Changing a nanobody against an Acidithiobacillus DUF5397 protein

A loop phenylalanine is the landmark of this site on the target, a DUF5397 family protein from Acidithiobacillus. All structures and binding effects here come from computation, with nothing measured.

Target: MPPLLENVLYNHEIRRVPMQPHIAGFPHPELIGTFRQFGPFGIPYQILKEGHDTVKGWTVEIEVPQTGERLEYPLKDALDDPEAR

Starting nanobody: QVQLQESGGGLVQAGESLRLSCAASGGTSSIAIMGWFRQAPGKEREFVASIRWSDGNTYAMDFVKGRFTISRDNSKNTLYLQMNSLKPEDTAVYYCAALNSLSGYNPKLQFPYWGQGTQVTVSS

Predicted starting complex, target first:
Amino acid sequence: MPPLLENVLYNHEIRRVPMQPHIAGFPHPELIGTFRQFGPFGIPYQILKEGHDTVKGWTVEIEVPQTGERLEYPLKDALDDPEAR
Amino acid sequence: QVQLQESGGGLVQAGESLRLSCAASGGTSSIAIMGWFRQAPGKEREFVASIRWSDGNTYAMDFVKGRFTISRDNSKNTLYLQMNSLKPEDTAVYYCAALNSLSGYNPKLQFPYWGQGTQVTVSS
Repeated sequence: MPPLLENVLYNHEIRRVPMQPHIAGFPHPELIGTFRQFGPFGIPYQILKEGHDTVKGWTVEIEVPQTGERLEYPLKDALDDPEAR
Repeated sequence: QVQLQESGGGLVQAGESLRLSCAASGGTSSIAIMGWFRQAPGKEREFVASIRWSDGNTYAMDFVKGRFTISRDNSKNTLYLQMNSLKPEDTAVYYCAALNSLSGYNPKLQFPYWGQGTQVTVSS
């Protein structure tokens, strides 16, 4: 079965020094552990933990329960995605 | 082009069971995932459960876990949803959906193929 996520998730830019402290911290810790869907008609995913603060904004690490695949996903897109329960 | 047809909906009393079916036809050889969504009056459509067609691996949301079972019959290209211990809160239109790997990329992994829906009404 081809990976379902490779085609919808794209590279996010990594800051030149990703290990440098970012004093602001992850802006939405309340999202960790919650489920959302890839859009209004999408398969659910779980937000596992914060990702990285990049030039395009923060990311989160997500898991798709159906497949067990883990990947980094833009926080901006996660905020736009519907909640799932 | 995948086409989906649900059946098995109806009116039942709380605590009873129903089995929904969804027959798939058309380009079914490339179906990757099939699933069930539901939409109650005045609410947004919500994911219920899905099954990966290649190996039968299933996933169901916690609000139905233990009561609903998704399954398939590969020989008939048919998806099932067994719904036990039904509650009035389960009243909704239930939709079958399919993700077909040959239909092109879905940028947000949204299901492109849908049935017409079948009404399930659970009275108290």

Numbering is sequential along each chain, and residues are the nanobody's unless marked as the target's. Initially, framework residues Phe37, Arg45 and Trp114 pack against that landmark, target Phe41. CDR2 meets target Pro44, Pro65 and Gln66, while CDR3 lies along target Phe38 to Ile43. Each candidate is built from, and compared with, the best design so far.

1. Ile51Leu/Leu109Tyr is predicted to improve binding. In CDR3, Leu109 packed only against target Phe38. Tyrosine also reaches target Ile43, Val64 and Thr67, and hydrogen-bonds to target Thr67, Glu69 and the Ile43 backbone. A ring with a polar tip plausibly suits this mixed surface, while position 51 in CDR2 stays peripheral. Both changes are kept.

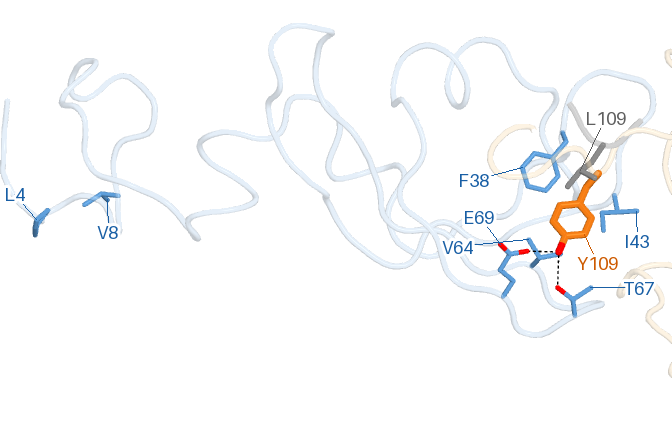
Leu109Tyr near target Phe38, Ile43, Val64, Thr67 and Glu69, with the old side chain gray, the new one orange and target residues blue. Here and below, any dashes link polar atoms that lie close in one sampled model; only those that persist from model to model count as bonds in the text.

2. Ser50Asp/Leu51Ile/Tyr109Pro is expected to hurt. Asp50 in CDR2 preserves serine's hydrogen bond to target Gln66, but Pro109 gives up target Val64, Thr67 and Glu69. Proline's short reach and lack of a hydroxyl may be responsible.

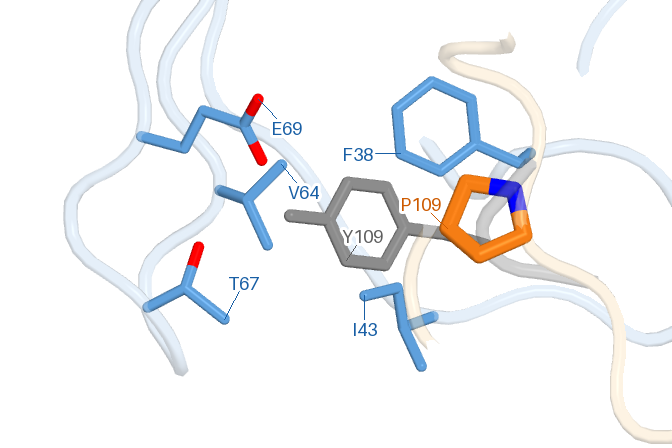
Tyr109Pro beside target Phe38, Ile43, Val64, Thr67 and Glu69.

3. Asn57Leu/Thr58Asn/Tyr59Arg/Leu102Tyr is predicted to bind much worse. In CDR2, Leu57 loses asparagine's hydrogen bond to the target Gln66 backbone, and Arg59 no longer covers target Pro44. A charged chain is probably a poor substitute for a ring against proline.

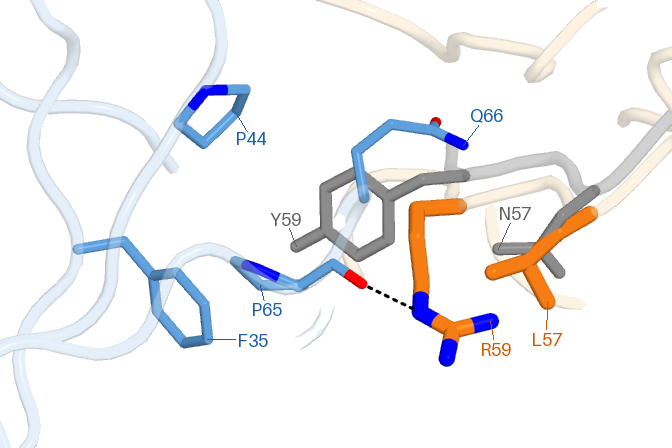
Tyr59Arg and Asn57Leu near target Phe35, Pro44, Pro65 and Gln66.

4. Arg52Gly/Pro112Asp leaves predicted binding about the same. Arg52 in CDR2 only grazed target Gln66 and Thr67, and position 112 in CDR3 has no lasting contact either way. Some neighboring contacts with target Gln66 disappear at little apparent cost. The pair is not adopted.

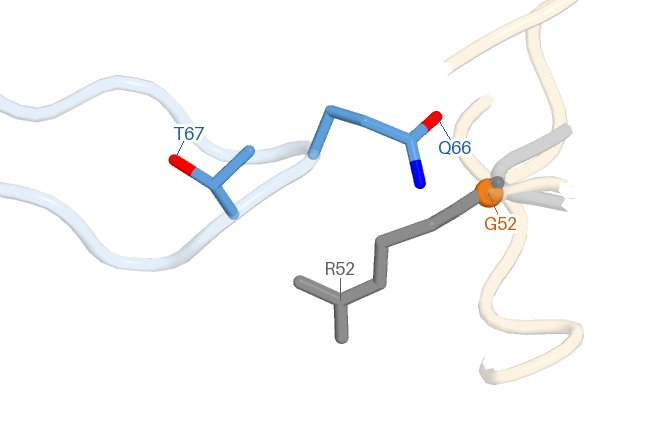
Arg52Gly beside target Gln66 and Thr67.

5. For Tyr59Met/Leu102His, the predicted effect is neutral. Methionine covers target Pro44, Pro65 and Gln66 as tyrosine did, suggesting that a long nonpolar chain can stand in for the ring. His102 in CDR3 loses only a glancing contact with target Thr67. Neither change is kept.

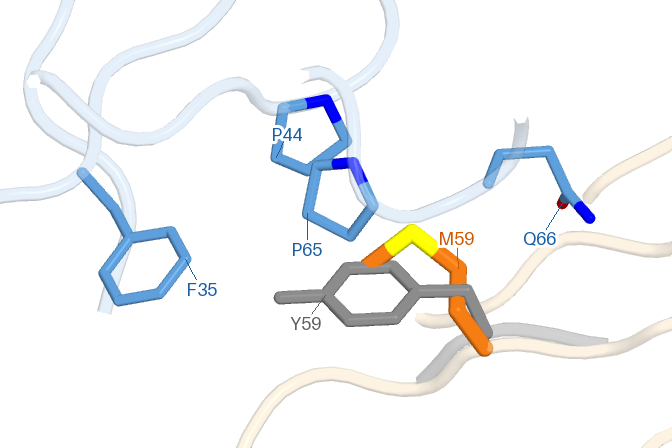
Tyr59Met against target Phe35, Pro44, Pro65 and Gln66.

6. Tyr59Phe/Leu99Ile/Ser103Asp is predicted to strengthen binding. Phe59 keeps tyrosine's packing partners, so the hydroxyl looks dispensable. CDR3 positions 99 and 103 stay out of steady contact, and Tyr109 loses target Thr67. The contacts do not explain the gain, but this becomes the best design so far.

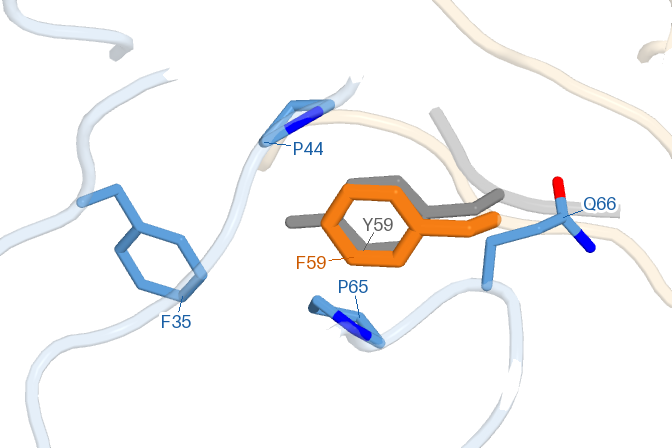
Tyr59Phe against target Phe35, Pro44, Pro65 and Gln66.

7. Ser50Gly/Phe59Ile/Lys108Arg/Phe111Tyr is expected to hurt badly, and the nanobody cannot be placed reliably. The changes disturb Ser50's hydrogen bond, Phe59's packing, Lys108's salt bridge to target Glu69 and Phe111's seat on target Gly42 and Ile43. Any of these could contribute.

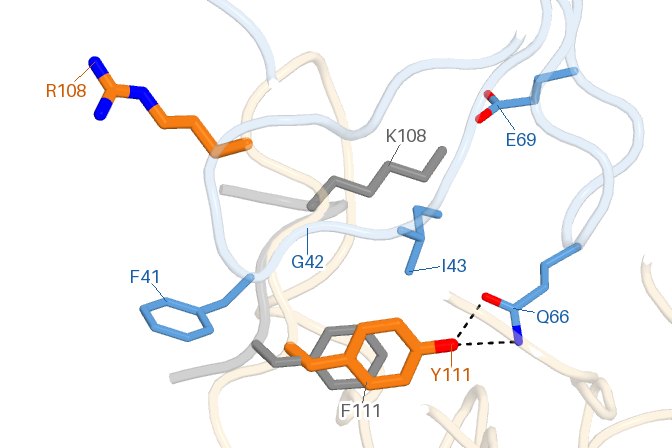
Phe111Tyr and Lys108Arg near target Phe41, Gly42, Ile43 and Glu69.

8. Asn57Gln/Tyr109Arg/Phe111Tyr is predicted to impair binding. Gln57 loses asparagine's hydrogen bonds to target Gln66. Arg109 forms a salt bridge with target Glu69 but leaves target Val64, while Tyr111 keeps phenylalanine's contacts. The new charge pair apparently cannot offset the losses.

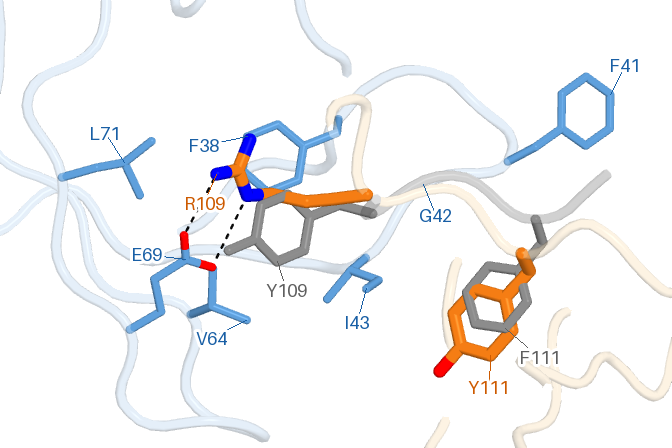
Tyr109Arg and Phe111Tyr near target Phe38, Phe41, Ile43, Val64 and Glu69.

9. With Ser50Leu/Phe111Gly, the predicted effect is strongly negative, and no dependable pose emerges. Leucine's side chain cannot hydrogen-bond to target Gln66, and glycine has no ring to lay on target Gly42 and Ile43. Either loss could matter.

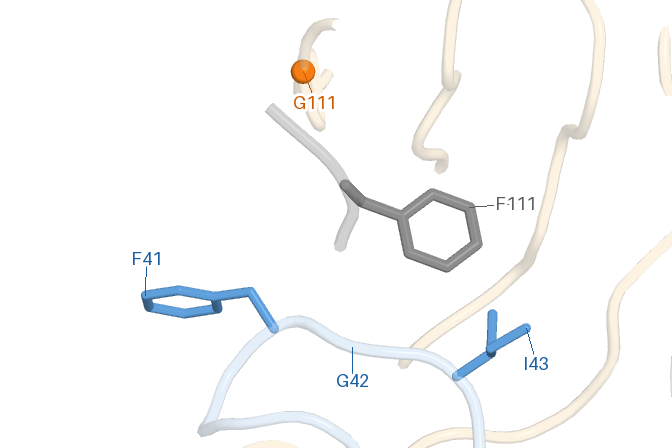
Phe111Gly, laid onto the earlier design's pose, near target Phe41, Gly42 and Ile43.

10. Phe59Tyr/Tyr109Phe/Gln110Arg is predicted to weaken binding. Phe109 retains its packing but cannot hydrogen-bond to target Glu69, hinting that the hydroxyl is useful here. However, Arg110 also trades packing on target Gly42 for a hydrogen bond to the target Phe38 backbone, and Tyr59 reverses an earlier change, so the cause is uncertain.

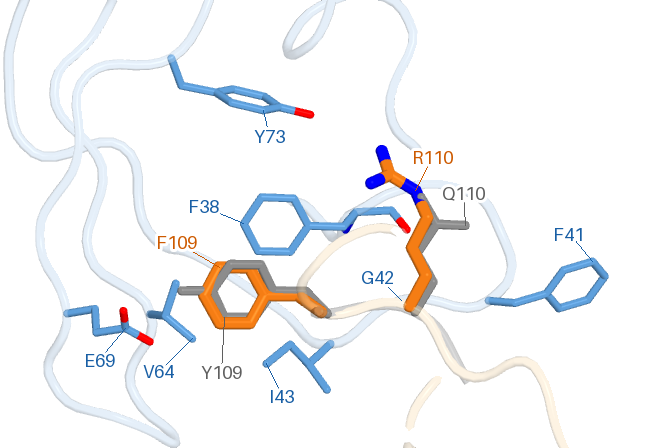
Tyr109Phe and Gln110Arg near target Phe38, Gly42, Ile43, Val64 and Glu69.

11. Arg52Gly/Ser101Glu/Leu102Pro/Pro112Asp is expected to help. None of these residues holds the target firmly, yet nearby Pro107 gains packing on target Ile14, Tyr109 reaches target Leu9, and Gln110 hydrogen-bonds to target His12. The changes at 52 and 112 were neutral together in candidate 4, so those at 101 and 102 may help reshape CDR3. All are carried forward.

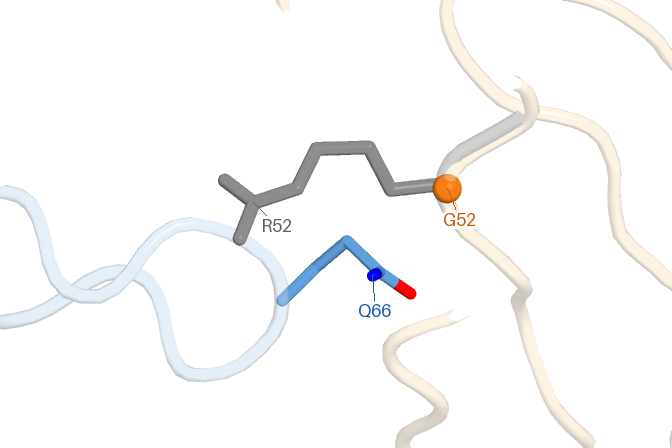
Arg52Gly near target Gln66, with the old binder laid onto the new pose.

12. Ser50Leu/Gly52Glu/Thr58Lys/Phe59Leu is predicted to weaken binding sharply, leaving no trustworthy pose. The changes remove Ser50's hydroxyl and the ring that now covers target Phe35, Pro44 and Pro65. They also add charges beside target Gln66, so the loss may have several sources.

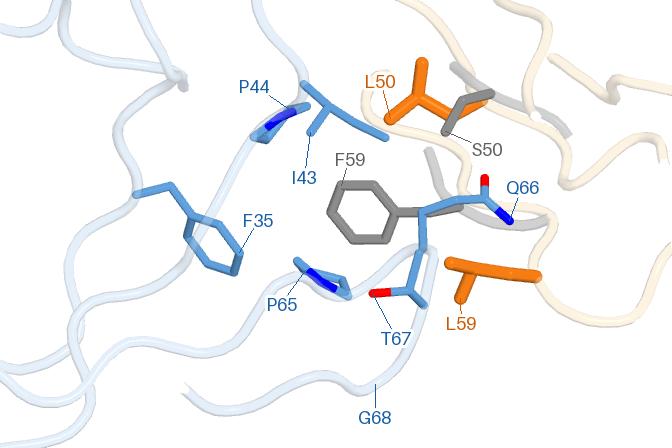
Phe59Leu and Ser50Leu, laid onto the earlier design's pose, near target Phe35, Pro44, Pro65 and Gln66.

13. Leu51Ile/Tyr109Gly is predicted to bind worse. Both positions keep their backbone hydrogen bonds, to target Gln66 and Ile43 respectively. Gly109, however, loses all packing on target Leu9, Phe38, Ile43, Val64 and Leu71, along with the bond to target Glu69. Emptying this hydrophobic patch is the likely cost.

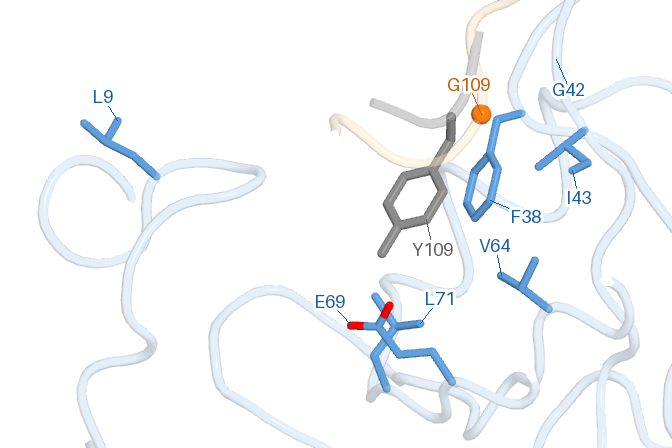
Tyr109Gly amid target Leu9, Phe38, Ile43, Val64, Glu69 and Leu71.

14. Phe59Leu/Phe111Leu is expected to hurt greatly. Leu59 keeps the target prolines but misses target Phe35. Leu111 retains its backbone hydrogen bond to target Phe41, but packs there instead of on target Gly42 and Ile43. Branched side chains seem unable to replace both flat rings.

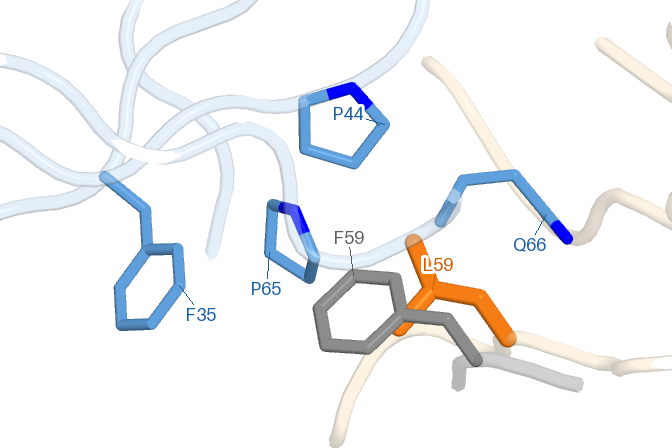
Phe59Leu against target Phe35, Pro44, Pro65 and Gln66.

15. For Leu51Phe/Asn57Leu/Phe59Leu/Pro107Lys, the predicted effect is heavily negative, and the pose moves. Phe51 loses the backbone hydrogen bond to target Gln66, though Leu57 keeps its own. Leu59 again misses target Phe35, and Lys107 leaves target Ile14. Weaker packing by both loops is a plausible cause.

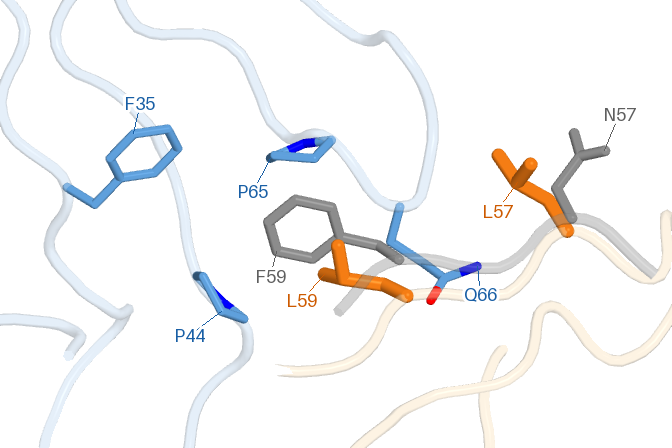
Phe59Leu and Asn57Leu near target Phe35, Pro44, Pro65 and Gln66.

16. Phe59Gly/Tyr109Lys is predicted to impair binding severely, with no convincing placement. Glycine removes the ring over the target prolines. Lysine could in principle pair with target Glu69, but probably covers the surrounding hydrophobic residues poorly.

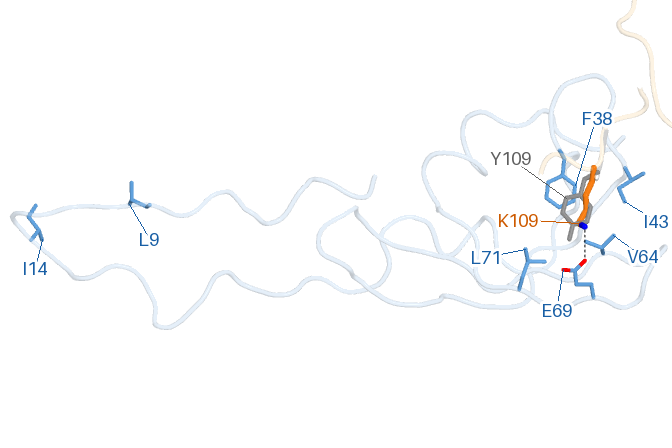
Tyr109Lys near target Leu9, Phe38, Ile43, Val64, Glu69 and Leu71.

17. Ser50Asn/Gly52Tyr is predicted to bind far worse, and the pose is uncertain. Both changes add bulk near target Gln66, which Ser50 hydrogen-bonded to and Gly52 only brushed. Crowding is possible, although position 52 previously accommodated arginine.

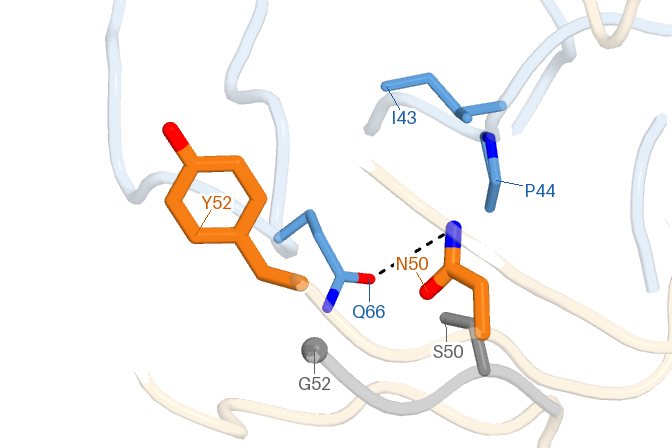
Ser50Asn and Gly52Tyr near target Ile43, Pro44 and Gln66.

The best design overall is candidate 11, which includes the changes from candidates 1 and 6. It is predicted to bind far better than the starting nanobody, with a confidently modelled interface.

Final nanobody: QVQLQESGGGLVQAGESLRLSCAASGGTSSIAIMGWFRQAPGKEREFVASLGWSDGNTFAMDFVKGRFTISRDNSKNTLYLQMNSLKPEDTAVYYCAAINEPDGYNPKYQFDYWGQGTQVTVSS

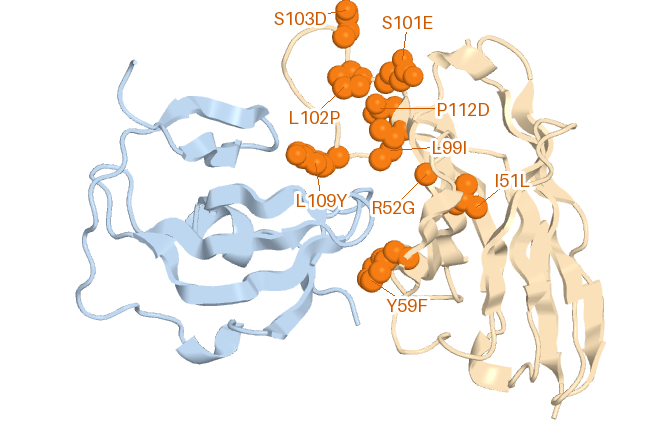
The final complex, with the target pale blue, the nanobody pale orange and side chains that differ from the start as orange spheres.

The predictions favor aromatic rings across this target's nonpolar surfaces. Tyrosine at 109 covers the patch around target Phe38, Ile43 and Val64 while hydrogen-bonding to target Glu69. Phenylalanine at 59 spans target Phe35, Pro44 and Pro65, although methionine appears tolerated. Phenylalanine at 111 rests on target Gly42 and Ile43.

Around these rings, the favored design keeps a small, polar Ser50 and the backbones of Leu51 and Asn57 bonded to target Gln66. Pro107 and Gln110 extend the contact to target Ile14 and His12. The unchanged framework packs around target Phe41 and pairs Glu46 with target Arg85. CDR3 positions outside the interface are worth varying, since they may position the residues that make contact.

The predictions argue against small, branched aliphatic or positively charged replacements for the rings, and against replacing Ser50. Because every candidate combines changes, these preferences are inferred from recurring patterns rather than established one residue at a time.